# Shaping a minibinder against Hcp

The target is Hcp from Methylocystaceae, the protein that builds the tube of the bacterial type VI secretion system.

Target sequence: MAVDAFLKIDGVKGESKVKGMNDWIDILDVNFSIHNRASSHYGGGQGVGRADFGDISFVKRYDKASPTLMLFCANGKHIDKVEVILRKAGGDNALDFLKIEMKRCFVTSVVPSGLTSGDGMEQLSLSFEEFDLTYQEQDEKGKKADAAKFFYDVKAQEKKN

Starting binder, 63 residues: DDPGETLRITLRPSDDKFVRAFRALLRRLARESRRLGGHFSDEEAWRIFRAAYRAYRAELRKQ

Structure prediction before any mutation:
């Protein structure tokens, strides 16, 4: 099943021409990691495993967003919102089955990879303080079923210390 | 539960195996999220993502 991925970063224009995704950034890969932040003092005695979300990263082709992202990385620009949408292709019946919304983000790296003069690729990494994931399930006929939401707020965890 | 364990998740839209694995992760995550109302402590998030990650890895091994 074909899936397309799109990235929108406030203040940044990409080159997507897909309906509903004008100026979004087309992305090839999404990577993220969750690290077990268990205290090593007790070997996890009272600590138990605790999620520590790493930066989210993307592989994208070099496009008009690239110079803006390099600037944001260099000057520490605070980005209010970043969105990722995964779309299941289906002609007129395309479905956006995943939305990730992140708030209070920074560009932490922009790394070119294996460039030729034609079609450069780069890896983009972002940090975030809020992570809000919405998953739209489908039934056997491909119609919308239940939606599920996952929200995580790094700042709220700090206040609970 | 190993201190310092890292769950590494790749979504590669052009690769059906990764798409299936990621969907399996999402389905398990959705099940757990509904039970907890969508908000989690960092301890709950670790347990839930670790369980979802196991589903993700199991799908990657099918072929």
């Amino acid at each position: 099943m074909a899936v397309d991925a799109f990235l929108k970063i406030d203040g940044v224009k990409g080159e997507s021409k897909v309906k509903g995704m004008n100026d979004w950034i087309d992305i090839l890969d999404v990577n993220f990691s969750i690290h077990n932040r268990a205290s090593s003092h007790y070997g996890g005695g009272q600590g138990v495993g605790r999620a520590d979300f790493g930066d989210i990263s993307f592989v994208k082709r070099y496009d008009k967003a690239s110079p803006t992202l390099m600037l944001f990385c260099a000057n520490g620009k605070h980005i209010d919102k970043v969105e990722v949408i995964l779309r299941k292709a289906g002609g007129d019946n395309a479905l956006d089955f995943l939305k990730i919304e992140m708030k209070r983000c920074f560009v932490t790296s922009v790394v070119p990879s294996g460039l030729t003069s034609g079609d450069g690729m780069e890896q983009l990494s972002l940090s975030f303080e809020e992570f809000d994931l919405t998953y739209q399930e489908q039934d056997e006929k491909g119609k919308k079923a239940d939606a599920a939401k996952f929200f995580y707020d790094v700042k709220a965890q700090e206040k609970k210390n | 539960d190993d201190p310092g364990e890292t769950l590494r998740i790749t979504l590669r839209p052009s690769d059906d195996k990764f798409v299936r694995a990621f969907r399996a992760l999402l389905r398990r995550l959705a099940r757990e999220s509904r039970r907890l109302g969508g908000h989690f402590s960092d301890e709950e998030a670790w347990r839930i993502f670790r369980a979802a990650y196991r589903a993700y890895r199991a799908e990657l091994r099918k072929q």

The site includes an exposed strand, target V30 to N36, and a neighboring hydrophobic surface that takes in target F97, L98, Y135 and F150. The binder pairs its own strand with the exposed one and lays two helices alongside.

All structures and outcomes here are computational predictions, with no experiment behind them. Each design modifies the parent, the best design so far. Residues belong to the binder unless marked as the target's.

## Design 1

R8K+R12S+R23M is predicted to impair binding severely. No reliable pose emerges. In the parent, R8 only grazes target F32, R12 forms a salt bridge with target D29, and R23 rests on target F97. Serine cannot supply that bridge, one possible cause among the three changes.

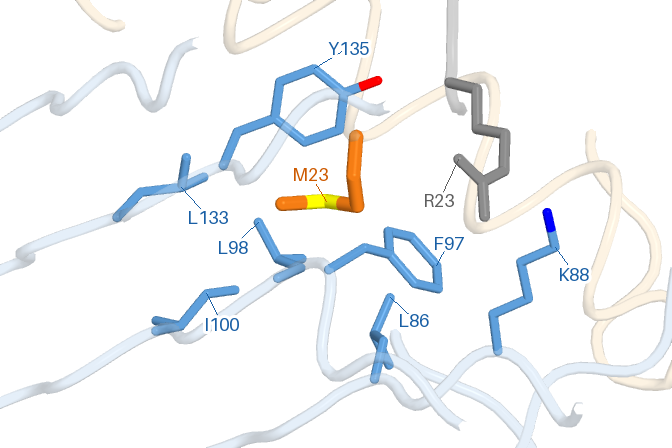
R23M overlaid on the parent's pose near target F97 and L98, with the old side chain gray, the new one orange and target residues blue. Only one of the repeated predictions is pictured each time, with dashes for its possible hydrogen bonds; the text goes by what most predictions agree on, which may be fewer bonds.

## Design 2

T10N+A30R+F40E underperforms badly in silico. N10 preserves the hydrogen bond to target N31. On the first helix, R30 gains a salt bridge to target E137, but R34 loses its own. The loop's E40 hardly reaches target F150, and trading aromatic packing for a carboxylate may be costly.

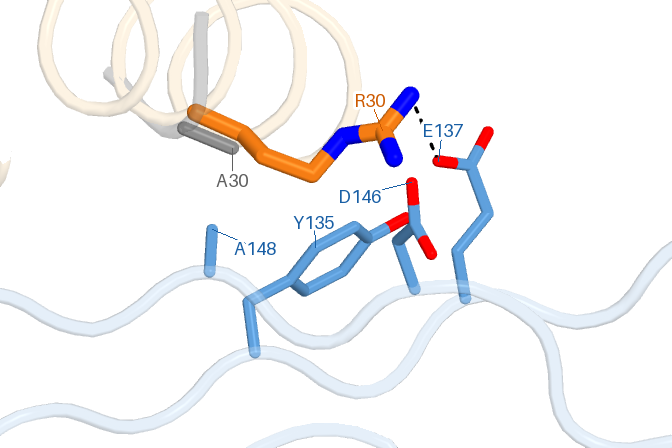
A30R beside target Y135, E137 and A148.

## Design 3

T6V+I9F leaves predicted binding essentially unchanged. On the strand, V6 replaces a hydrogen bond to target H35 with nonpolar contact. F9 keeps the backbone pairing with target F32 and also reaches target I34, while F22 loses target L86. The changes may offset each other.

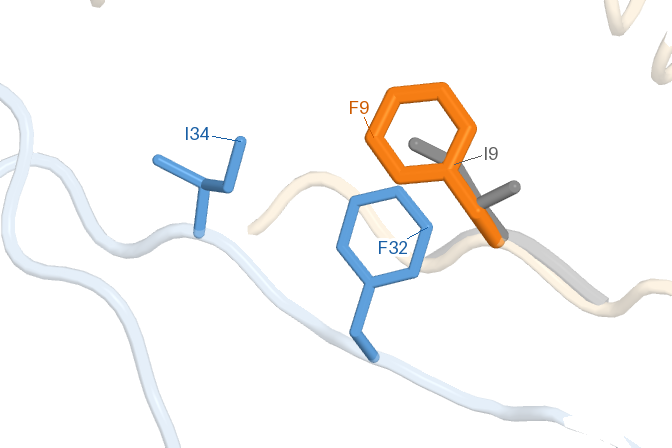
I9F beside target F32 and I34.

## Design 4

D2H+E43H performs like the parent in silico. The bond from position 2 to target N36 uses the backbone and survives. On the second helix, H43 exchanges a salt bridge with target R50 for a hydrogen bond to the backbone of target G49, suggesting that the bridge is dispensable.

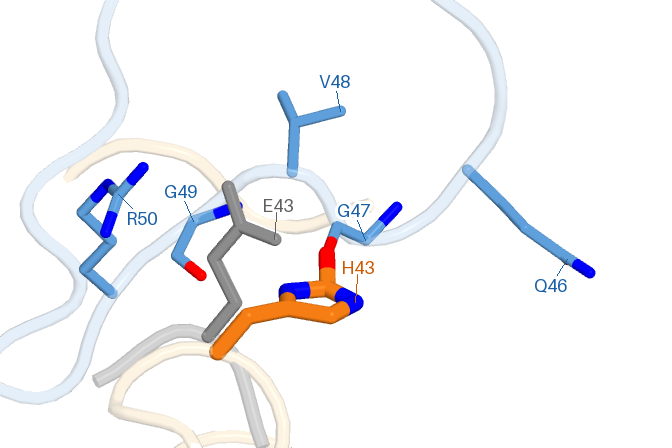
E43H near target V48, G49 and R50.

## Design 5

P3D+I9F is expected to bind about as well as the parent. F9 again reaches target I34. D3 gives up proline's contact with target A38, and D2 and G4 lose their hydrogen bonds to target N36. Added packing may compensate for the looser N-terminus.

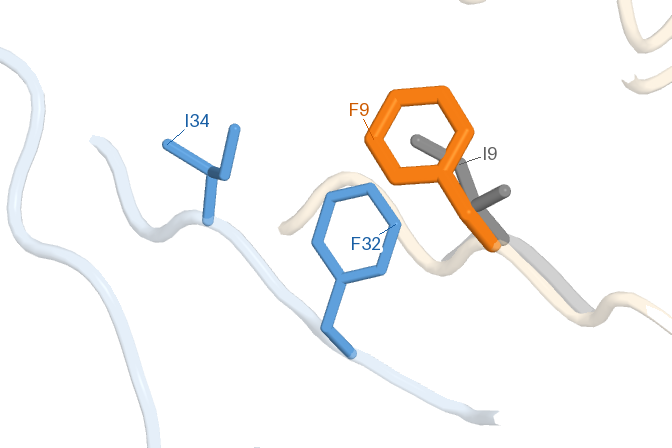
I9F with target F32 and I34.

## Design 6

With D2S+F40R, predicted binding holds steady. S2 retains the backbone bond to target N36, and R40 still lies against target F150, perhaps using its long aliphatic stem in place of the ring. S33 and H39 lose contacts with target K149 and F151, respectively, at no evident net cost.

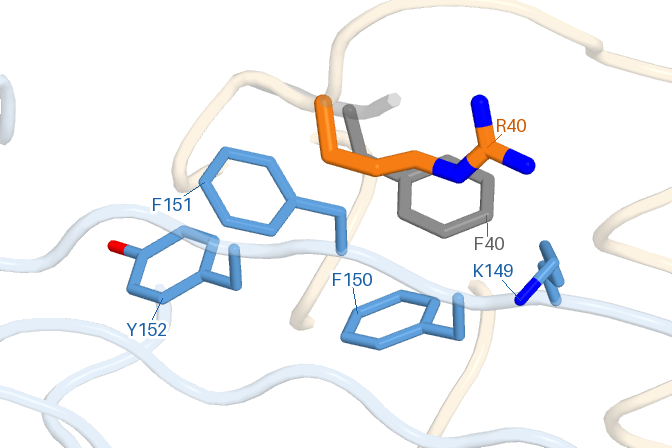
F40R near target F150 and F151.

## Design 7

L11I+D42P is predicted to improve binding and becomes the parent. I11 keeps its pairing and packing with target V30, though it loses target L86 in this model. P42 still bonds to the backbone of target A51 and now packs against target Q157 instead of hydrogen-bonding to it.

Branched isoleucine suits strands, and proline can stabilize the start of a helix. Either may help, since neither is tested alone.

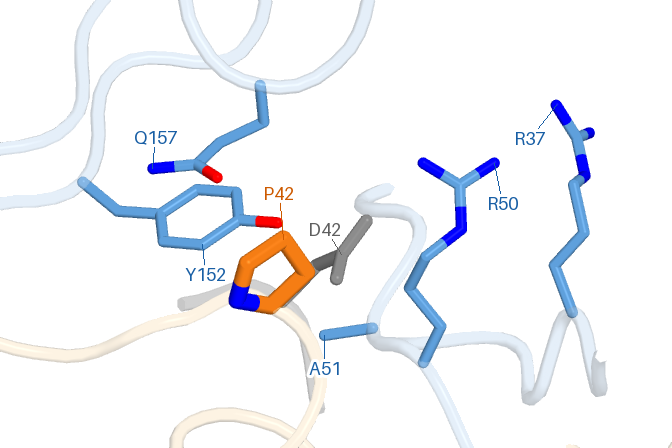
D42P among target R50, A51, Y152 and Q157.

## Design 8

P3I+S33V outperforms the parent in silico, and both substitutions are carried forward. I3 maintains contact with target A38, while D2 adds a hydrogen bond to target N36. On the first helix, V33 trades serine's bond to the backbone of target K149 for packing on target F150. Extra nonpolar surface at either position could explain the gain.

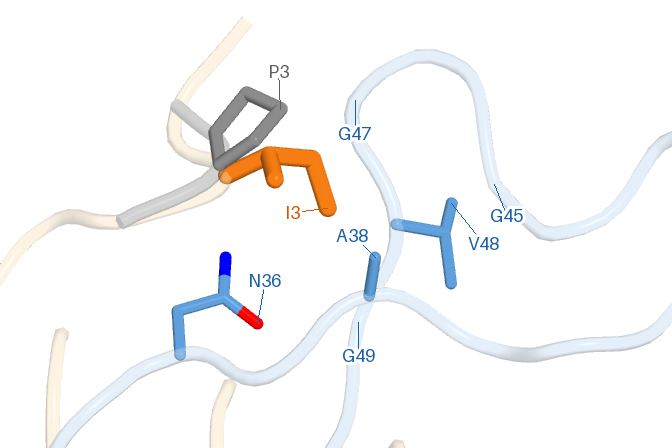
P3I near target N36, A38 and V48.

## Design 9

I11M+F49G is expected to be a much weaker binder. The model finds no dependable pose. In the parent, I11 contacts target V30 and L86, and F49 sits among target F32, I34, F53 and F150. Glycine would empty that space and destabilize the second helix, making it the likelier culprit.

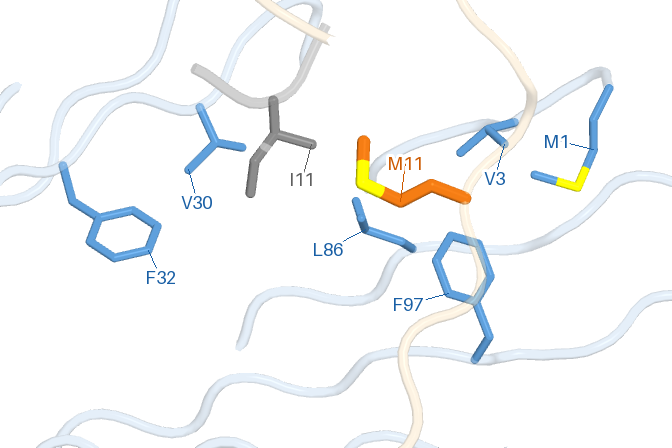
I11M overlaid on the parent's pose near target V30, F32 and L86.

## Design 10

A30F+W46R sharply impairs predicted binding. F30 packs broadly, including against target L133, Y135 and F150. R46 makes new hydrogen bonds but loses tryptophan's packing on target I34, H35 and A51, and the N-terminus lets go of target N36 and A38. Arginine may fill this space poorly, or F30 may crowd the helix.

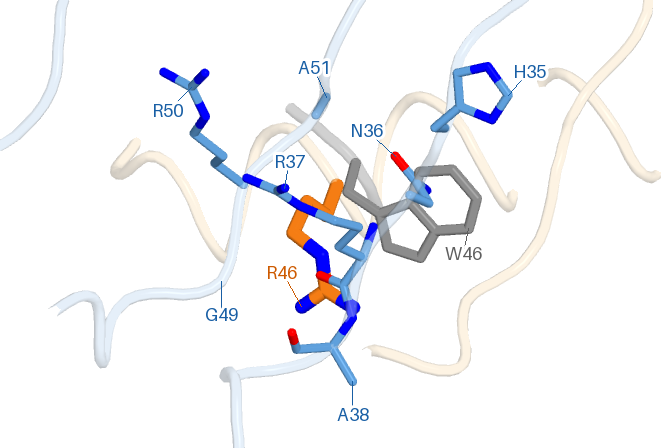
W46R near target H35, N36, R50 and A51.

## Design 11

In silico, T6W+R47L falls far below the parent. Its pose is too uncertain to interpret. T6 had hydrogen-bonded to target H35, whereas R47 had no consistent target contact. Tryptophan may be too bulky for this strand position, or L47 may disturb the binder's own fold.

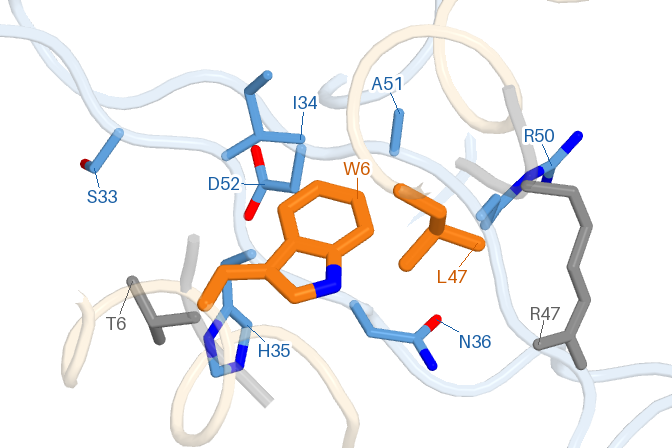
T6W+R47L overlaid on the parent's pose near target S33, H35 and R50.

## Design 12

L7R+I9L+I11G is predicted to be a far weaker binder. No convincing complex forms. The original residues pair with target I34, F32 and V30, respectively. Adding charge at one end of this hydrophobic row and flexible glycine at the other plausibly undermines the strand.

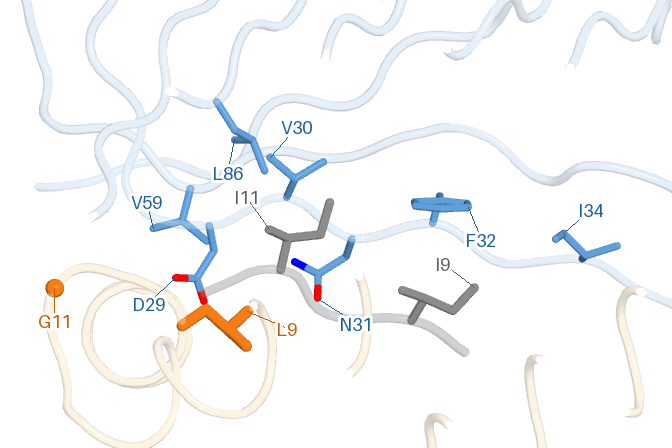
I9L+I11G overlaid on the parent's pose near target V30, F32 and I34.

## Design 13

F22L+R23D+E43R is expected to be a stronger binder and takes over as parent. L22 contacts target F97, where phenylalanine lay on target L86 and L98. D23 drops arginine's contacts with target M1 and Q138, and R43 loses the salt bridge to target R50; both only skim the surface.

A30 now packs on target Y135, so the first helix may seat better. The contacts otherwise leave the gain unexplained.

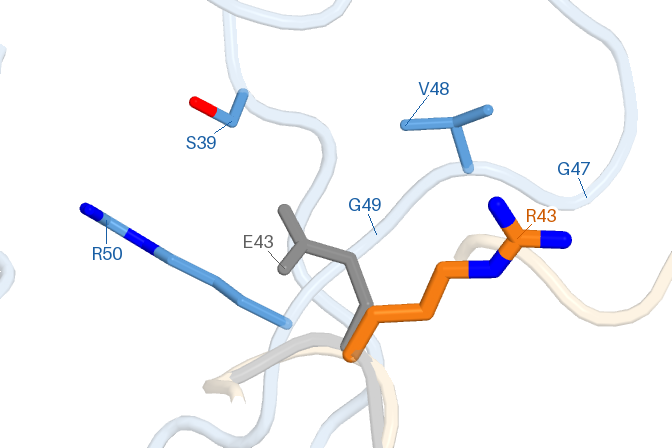
E43R near target V48, G49 and R50.

## Design 14

L22H+L26A+F40Y underperforms the parent by a wide margin in silico. H22 brings a polar ring against target L86 and F97. A26 keeps target Y135 but loses target F97, L98 and L133. Y40 retains target F150 and adds a hydrogen bond to the backbone of target F151. Poorer hydrophobic coverage by the first helix is the likeliest explanation.

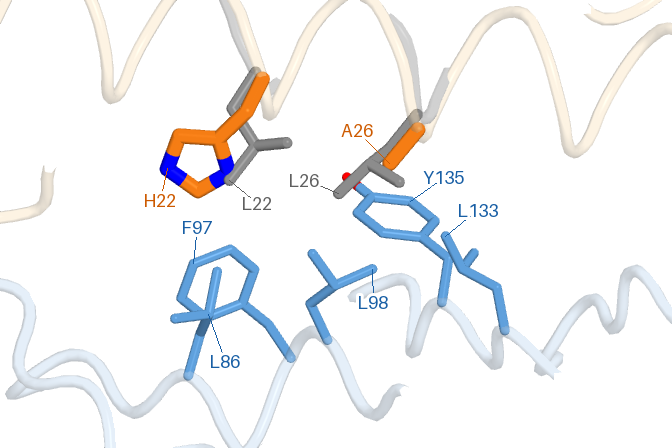
L22H+L26A against target F97, L98, L133 and Y135.

## Design 15

R12K+R27M makes little difference to predicted binding. K12 preserves the salt bridge to target D29, and M27 lies on target Y135 as arginine did. Positive charge appears sufficient at position 12, and a long side chain at 27.

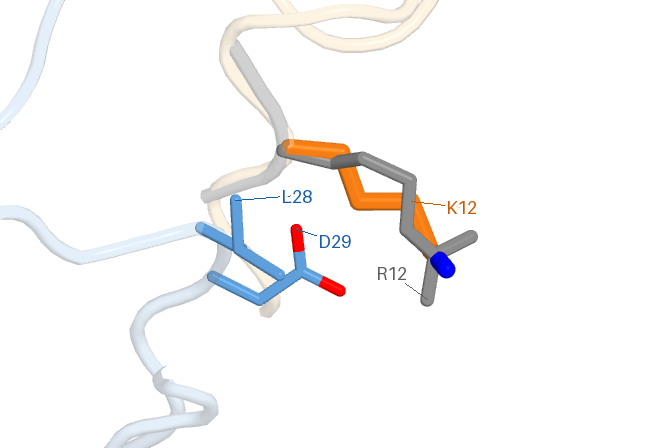
R12K beside target L28 and D29.

## Design 16

E5K+I9K+R12Q is predicted to weaken binding greatly. The binder has no well-defined placement. E5 had paired with target N36 through its backbone. Lysine puts a charge where I9 packed on target F32, and neutral glutamine cannot form a salt bridge with target D29; either could be damaging.

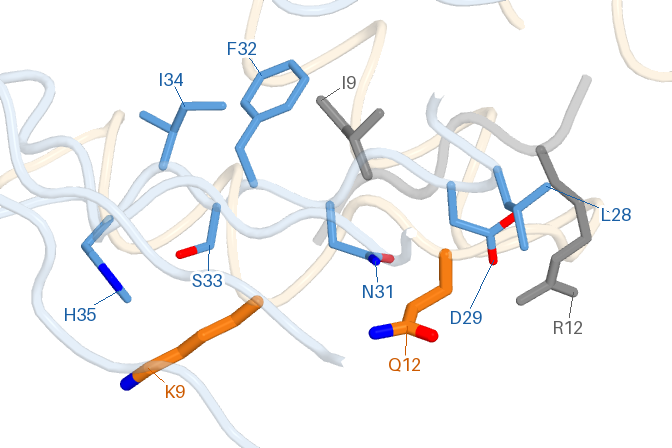
I9K+R12Q overlaid on the parent's pose near target D29 and F32.

## Design 17

G4D+T6V+I11L underperforms in silico. L11 adds packing on target F32 and L86, and V6 rests on target H35. However, D4 loses glycine's backbone pairing with target N36, and D2 loses its bonds there too. Aspartate may fit this end of the strand poorly.

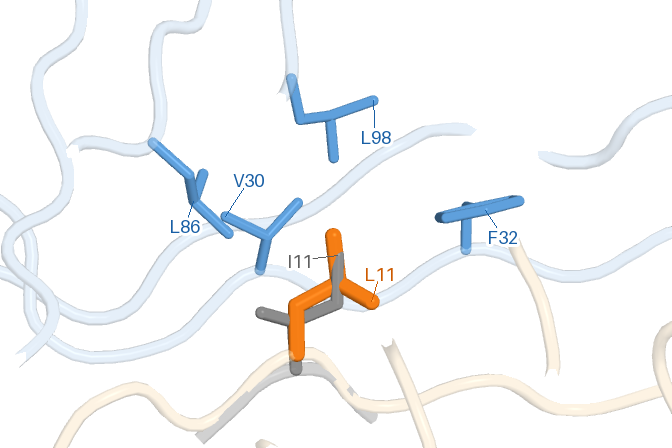
I11L near target V30, F32 and L86.

## Design 18

G4D+T6V+L7M is expected to be a weaker binder. M7 adds packing on target I34 and V6 again meets target H35, but D4 makes no lasting contact and D2 releases target N36. Since T6V was tolerated alongside I9F, suspicion falls on G4D. That remains an inference, as design 5 lost similar bonds without a net penalty.

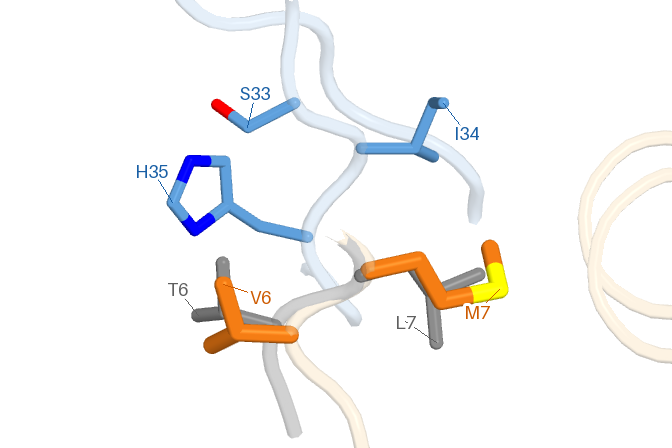
T6V+L7M beside target S33, I34 and H35.

## The best design and what Hcp wants

Design 13 is the best overall and is predicted to bind far better than the start, with a confidently modelled interface. It carries P3I+L11I+F22L+R23D+S33V+D42P+E43R.

Final sequence: DDIGETLRITIRPSDDKFVRALDALLRRLAREVRRLGGHFSPREAWRIFRAAYRAYRAELRKQ

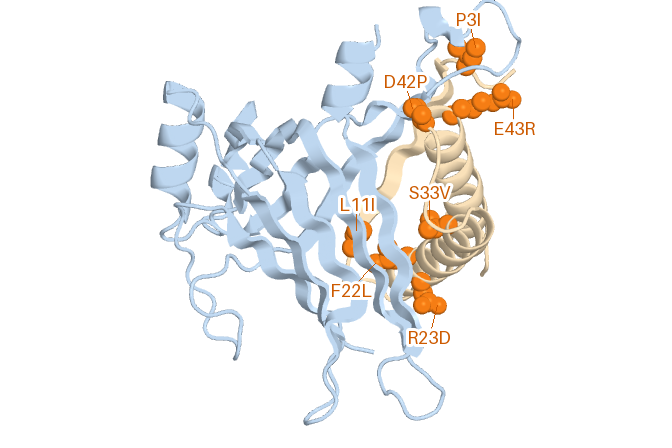
The final complex, with the target pale blue, the binder pale orange and side chains that differ from the start as orange spheres.

The predictions favor a strand paired along target V30 to N36, with glycine at position 4, a modest side chain at 6, and hydrophobic residues at 7, 9 and 11. Arginine or lysine at 12 complements target D29.

On the helices, they favor leucine at 22 and 26 over the patch around target F97, a small residue at 30, and the large aromatics W46 and F49 around target I34. Position 40 suits phenylalanine or arginine against target F150. I3, V33 and P42 each arrived in an improved design, though never alone, while positions 2, 27 and 43 appear permissive.

The changes to avoid, judging from combined substitutions, are shrinking hydrophobic anchors, putting charge into the strand's hydrophobic row, replacing G4 with aspartate and removing the positive charge at 12. Extra contacts elsewhere do not reliably make up for such losses in these models.